The target is barrier-to-autointegration factor from Protostomia.

Target sequence: MSYNNPTTSQKHRDFTSEPMRNKSVNALPGVGGVLGERLKTSGYSKAKNVLGEYLVRDENKASFQGWMKDQVGANQKQSGDTYNSLQEYQRNFL

Starting binder: MKKYKWIEKAFKTKKDLKKFISKNIDKIMMLKFQSLDSKKYDKKIKSLSEDYPYALYFRIEIKE

Modelled complex:
């Protein structure tokens, strides 16, 4: 299938195109200034810390979105964008 | 010449596994998470046990 995804953002493409290394949690798609500060306050200062939460949920999108809602109040769009970016990152680098 | 090593590592808790990921993510490739309670569990993962129910199966590059 020839695929164009008009909903992917530049942030999504930037995040999924290179190793995350020690990037701030704010580099994650779906995580802006408010959610980023909440995540940092909760102990998730780097994108790799959120990757750990994604990995232990065994590719279960609903479980990840529930965690992000419970942890920092993310809505479905925000947590979905984050999930999708981590899923693609895993495919590309892990 | 590049060479690779496959590693299985098992953990008692998800917390220990997450710490390992945070410490080593730059070095890990082809990573898979497995747990004894997962329906996707690969029975060939020998490091999984009741005492260590969470595992990572991954590849790292060996430098020459």

All structures and binding outcomes here are computed estimates, and none has been measured.

Trial 1 makes binder mutations D26A and F33I. Loop residue D26 grazes target R21, while F33, on strand 2, rests against target L55, V56 and D58. What is the call: keep, cut, or indifferent?

Result: Cut; predicted binding worsens. The variant cannot be placed reliably on the target. Isoleucine may cover less of the hydrophobic patch than the ring does, but either mutation could be responsible.

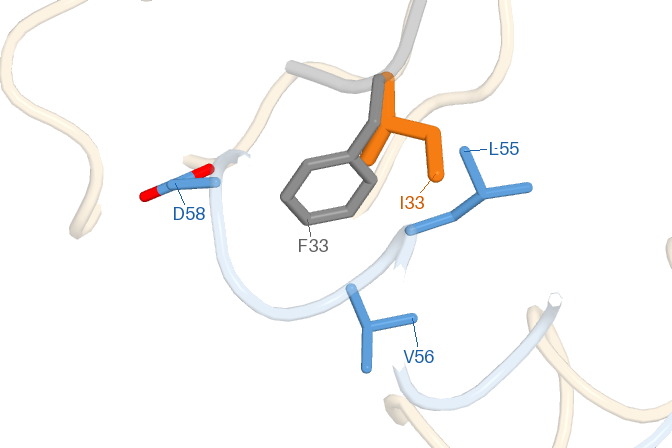
F33I near target L55, V56 and D58, with the old side chain gray, the new one orange and target residues blue. These views use one predicted model apiece and draw its polar contacts as dashes; only those that persist from model to model count as bonds in the text.

Trial 2 tries I25E and I28L in the binder's loop. I25 lies against target K48, L51 and L94, and I28 brushes target F93 and L94. Does the model show enhanced affinity over the baseline?

Result: No, diminished, and the binding position becomes uncertain. A charged glutamate is probably a poor neighbor for the target's leucines.

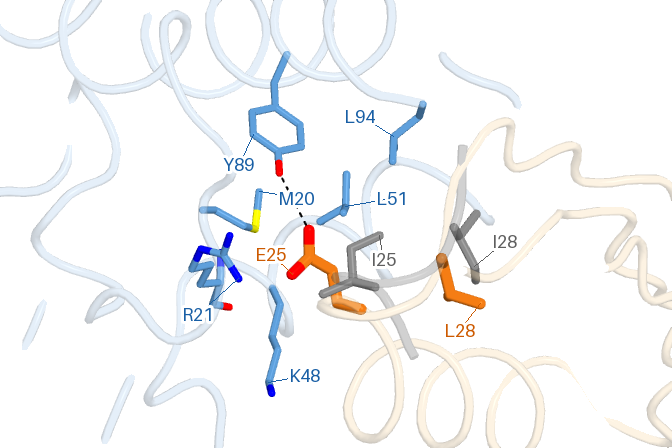
I25E and I28L near target K48, L51 and L94.

In trial 3, M30Y and L31Y replace a loop residue skimming target F93 and L94 and another resting on target L55. Should I expect a boost in binding?

Result: No, expect a decline. No dependable arrangement emerges, perhaps because the tyrosines crowd the loop.

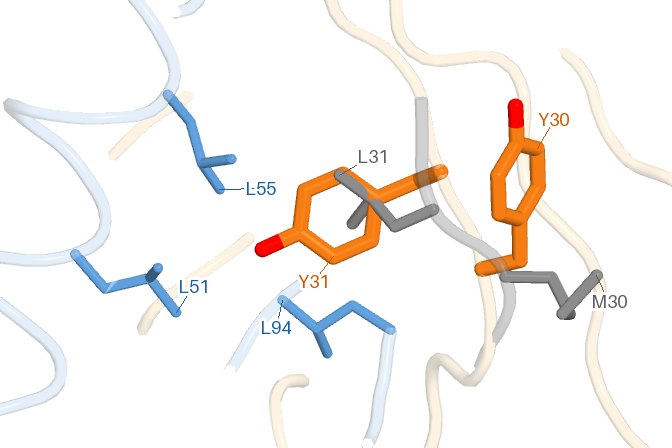
M30Y and L31Y near target L51, L55 and L94.

Trial 4 pairs S22A with I25V. S22, in helix 1, hydrogen-bonds to target N49 and, through its backbone, to target K48; I25 meets target K48, L51 and L94. Keep, cut, or indifferent?

Result: Keep; predicted binding improves, making this the baseline. A22 gives up the N49 bond but retains the backbone bond and nestles against K48, while V25 touches target M20 and K48. Small nonpolar side chains may seat the binder more snugly, though neither mutation is tested alone.

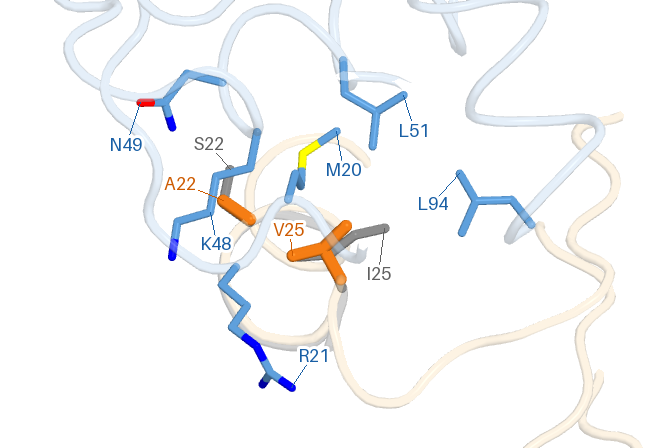
S22A and I25V near target M20, K48 and N49.

Trial 5 combines K14W, K18L and F33L. In helix 1, K14 touches target V56, and K18 lies across target G52, E53 and V56, forming a salt bridge with E53. F33 covers target L55 and V56. Is modelled affinity enhanced?

Result: No, greatly diminished, with no trustworthy placement. Leucine cannot form the salt bridge, and the other mutations may disturb the fit around V56.

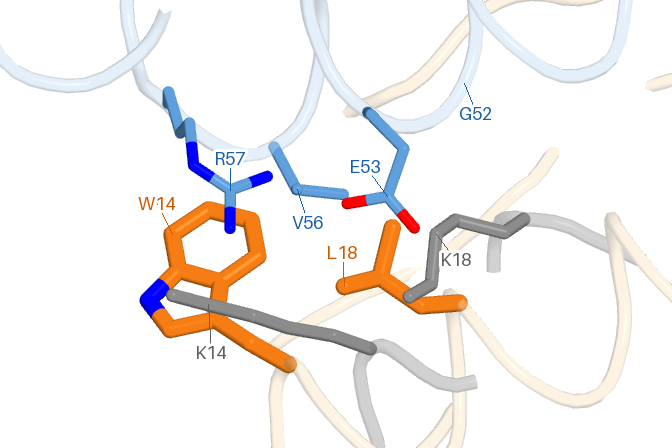
K14W and K18L near target G52, E53 and V56.

Trial 6 introduces I21R, D26E and S38R. I21, in helix 1, contacts target L51 and L55. D26 now leans on target R21 and hydrogen-bonds to its backbone, while loop residue S38 hydrogen-bonds to target D58. Should I expect stronger binding?

Result: No, expect a steep decline. The model cannot settle on a complex. A long, charged arginine beside the target's leucines is a plausible culprit.

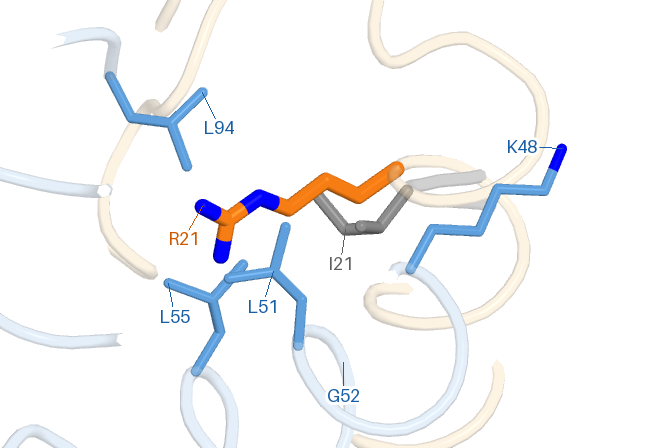
I21R, overlaid on the earlier design's pose, near target L51, G52 and L55.

Trial 7 makes K18R, A22G and I28L. K18 pairs with target E53, A22 sits against target K48, and I28 now rests on target L94. Keep, cut, or indifferent?

Result: Cut; predicted binding worsens, and the docking is unclear. Arginine preserves the charge but changes the shape, and glycine may loosen the helix.

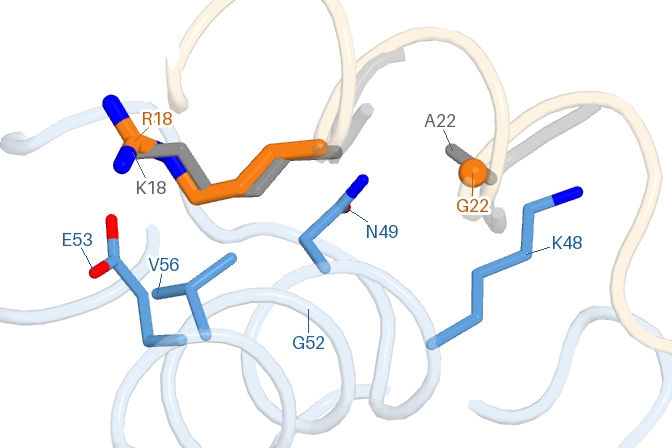
K18R and A22G near target K48, E53 and V56.

Trial 8 applies I28V and M30N where I28 meets target L94 and M30 grazes target F93 and L94. Does the variant show enhanced predicted affinity?

Result: Yes, greatly enhanced, and it becomes the baseline. V28 only brushes F93 and L94, and N30 only L94. These faint contacts do not explain the gain; less hydrophobic bulk might help the loop settle beside the target's C-terminus.

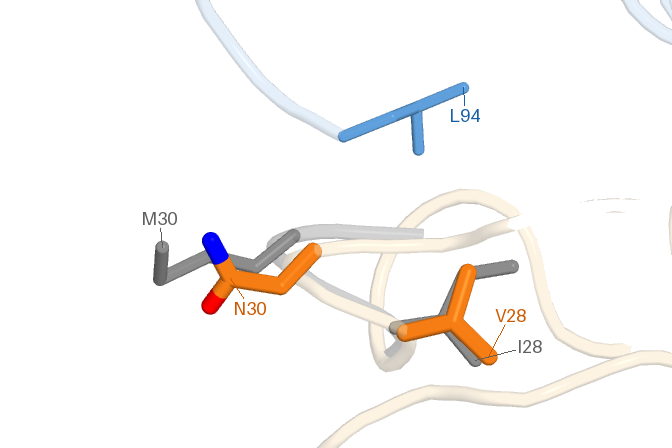
I28V and M30N near target L94.

Trial 9 tests K14I and K18I. Both lysines touch target V56, and K18 also meets target G52 and bridges to E53. Should I expect a boost in binding?

Result: No, expect a large decline. The isoleucines reach the same target residues, but the salt bridge disappears, and binder L31 and F33 lose their hold on target L55. Nonpolar contact here seems a poor substitute for what the lysines provide.

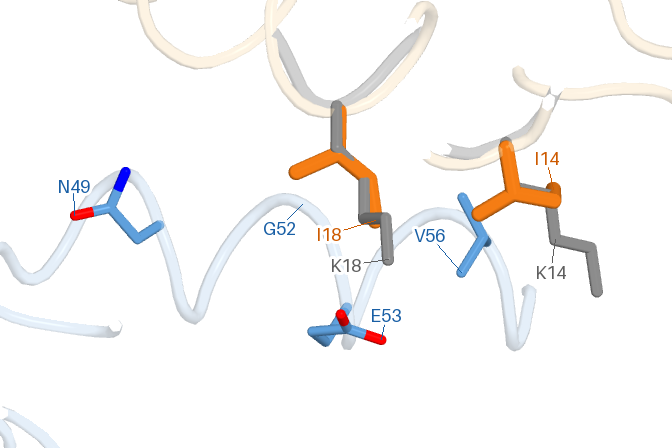
K14I and K18I near target G52, E53 and V56.

Trial 10 makes the loop mutations V25I and E50P. V25 touches target M20 and K48; E50 has no lasting target contact. What is the call: keep, cut, or indifferent?

Result: Cut; predicted binding worsens. I25 trades target M20 for L51 and L94, and P50 stays clear of the target. Binder I21 loses target L51, L31 loses target L55, and D26 loses its bond to target R21. The larger side chain may displace its neighbors, although the proline could also matter.

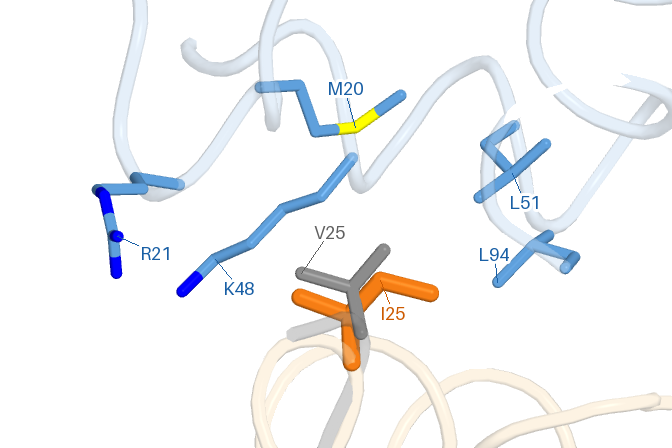
V25I near target M20, K48, L51 and L94.

Trial 11 brings L17A and M29K. L17, in helix 1, skims target V56, and loop residue M29 skims target F93 and L94. Is computed affinity enhanced over the baseline?

Result: Yes, enhanced, so both carry forward. A17 has no consistent contact, K29 stays lightly against F93 and L94, and binder I21 shifts from target L51 to G52. The helix may reseat a little, but the contacts offer no clear cause.

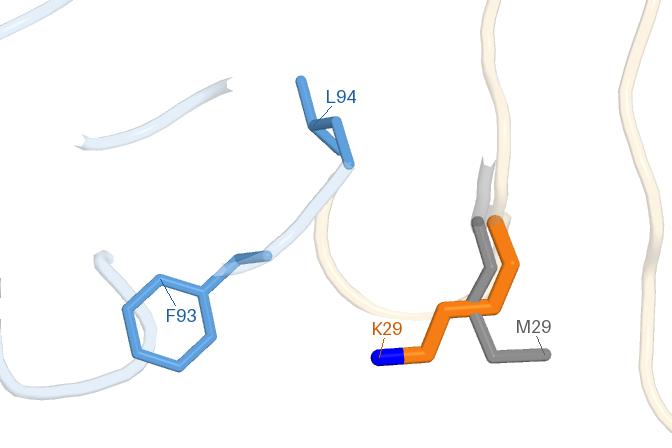
M29K near target F93 and L94.

Trial 12 combines K9E, A22S and Y41K. A22 lies against target K48, while K9 in strand 1 and Y41 in a loop make no regular target contact. Should I expect tighter binding?

Result: No, expect a sharp decline. S22 keeps the K48 contacts and regains the hydrogen bond to target N49, while E9 and K41 remain off the interface. The contacts do not account for the loss, which might arise within the binder's fold.

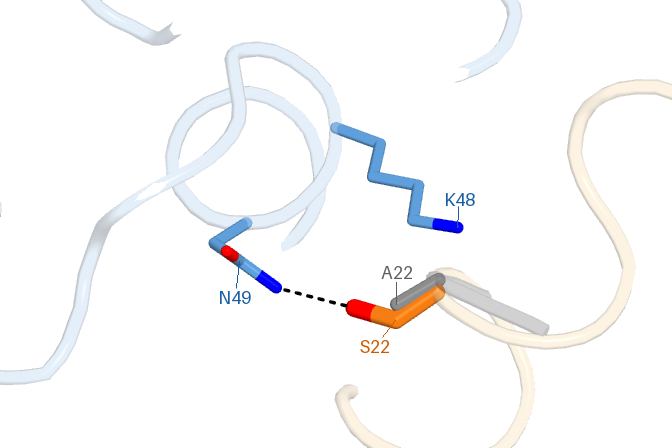
A22S near target K48 and N49.

Trial 13 pairs D26E with L31N. D26 hydrogen-bonds to the backbone of target R21, and L31 lightly touches target L55, Q90 and L94. Keep, cut, or indifferent?

Result: Cut; predicted binding worsens greatly, leaving no credible placement. Glutamate may overshoot the backbone bond, and asparagine may suit the nearby leucines poorly.

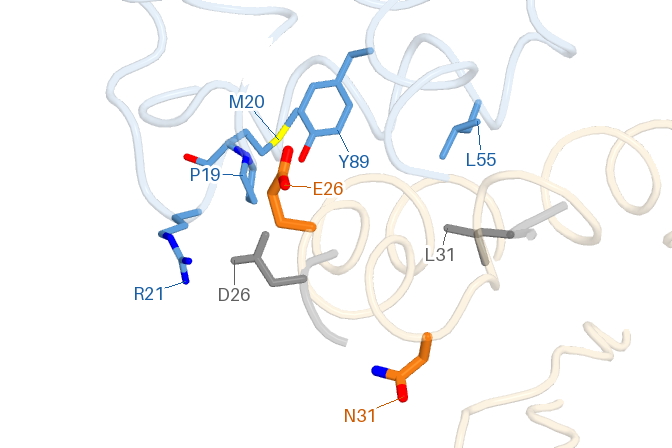
D26E and L31N, overlaid on the earlier design's pose, near target R21 and L55.

Trial 14 makes D26P, L31V and K32F. D26 bonds to target R21, L31 grazes target L55, Q90 and L94, and K32, on strand 2, brushes target E59. Does the model show enhanced affinity?

Result: No, much diminished, and the complex is poorly defined. Proline lacks aspartate's hydrogen-bonding side chain and restricts the loop, which may contribute.

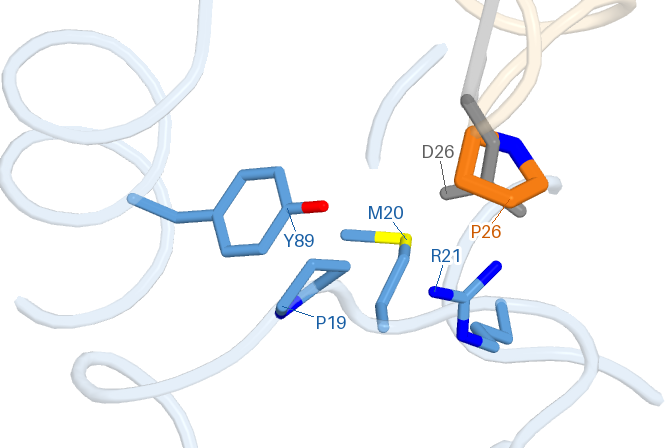
D26P near target P19, M20 and R21.

Trial 15 tries K18R, L31F and F33M. K18 bridges to target E53, L31 skims target L55, Q90 and L94, and F33 covers target L55 and V56. Should I expect a boost in binding?

Result: No, expect a large decline, with the binder's position unresolved. Each swap preserves charge or hydrophobicity, which suggests that shape matters at one or more of these sites.

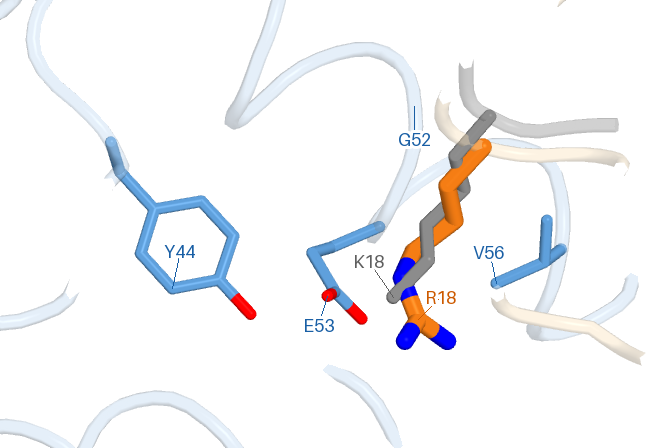
K18R near target G52, E53 and V56.

Trial 16 makes the loop mutations K27E, N30D and I62V. N30 by now shares a backbone-to-backbone hydrogen bond with target L94; K27 and I62 have no persistent target contact. Keep, cut, or indifferent?

Result: Keep; predicted binding improves, giving a new baseline. D30 preserves the bond, binder L31 gains its own backbone bond to L94, and E27 and V62 stay off the interface. The mutations may together favor a loop shape that presents its backbone to the target.

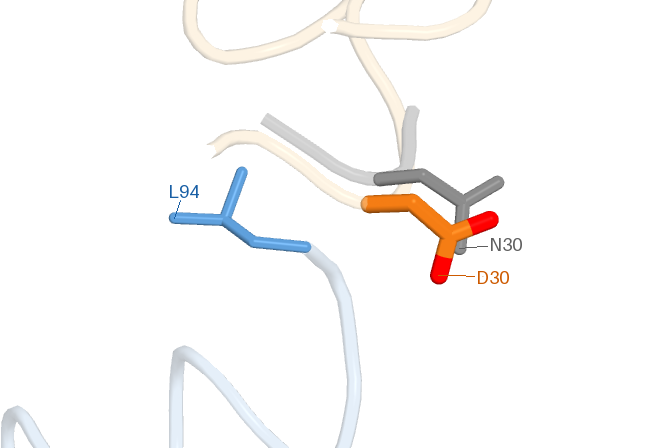
N30D near target L94.

Trial 17 combines I21V, V25S and F33R. I21 meets target G52 and L55, V25 meets target M20 and K48, and F33 meets target L55 and V56. Is predicted affinity enhanced?

Result: No, severely diminished, with no convincing bound arrangement. Shrinking I21 while making the other sites polar probably strips away much of the hydrophobic contact.

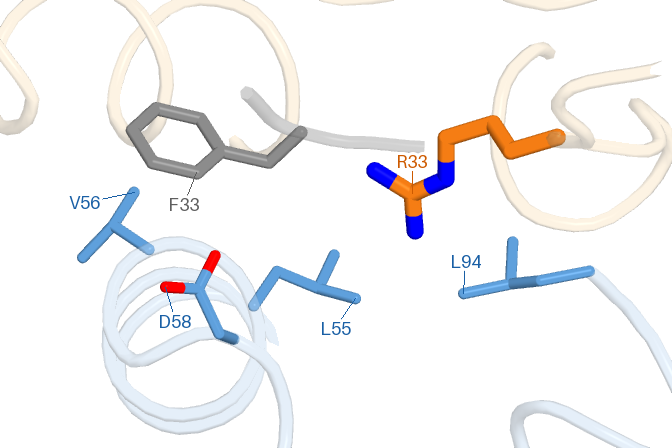
F33R, overlaid on the earlier design's pose, near target L55, V56 and D58.

Trial 18 applies A22F and V25I, where both old residues touch target K48 and V25 also reaches target M20. Should I expect stronger binding?

Result: No, expect a steep decline. F22 spreads over target K46, K48 and N49, I25 swaps M20 for target L51 and L94, and binder S38 gains a hydrogen bond to target D58. However, D26 and L31 lose their bonds to the backbones of target R21 and L94, suggesting that the added bulk pushes the loop out of position.

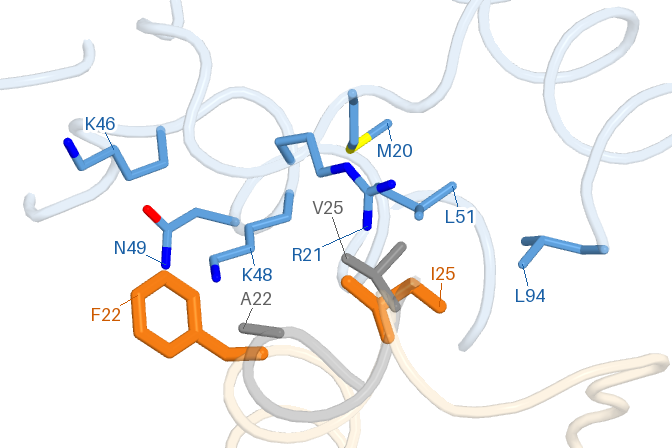
A22F and V25I near target K46, K48, N49 and L51.

The best design comes from trial 16 and carries L17A, S22A, I25V, K27E, I28V, M29K, M30D and I62V. It is predicted to bind far better than the start, with a confidently modelled interface.

Final binder: MKKYKWIEKAFKTKKDAKKFIAKNVDEVKDLKFQSLDSKKYDKKIKSLSEDYPYALYFRIEVKE

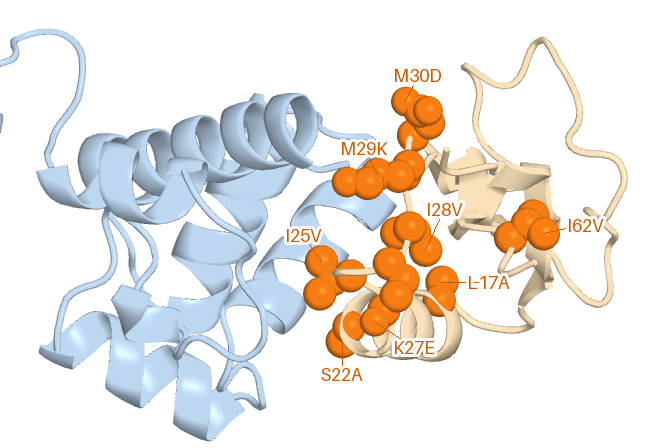
The final complex, with the target pale blue, the binder pale orange and side chains that differ from the start as orange spheres.

The predictions favor a binder that covers the target's G52, L55 and V56 with hydrophobic I21 and F33, supported by K14 against V56 and K18 in a salt bridge with E53. Beside target K48 they favor small nonpolar residues, A22 and V25, the latter also reaching target M20. In the binder's loop, D26 hydrogen-bonds to the backbone of target R21, K29 to that of target F93, and the backbones of D30 and L31 to that of target L94. A compact V28 and polar residues at 29 and 30 accompany the gains.

The predictions argue against extra bulk at binder positions 22 and 25, charge at 21, 25 or 33, and even conservative replacements of K18, D26, L31 or F33. Because every trial changes several residues, these preferences are inferred from combinations.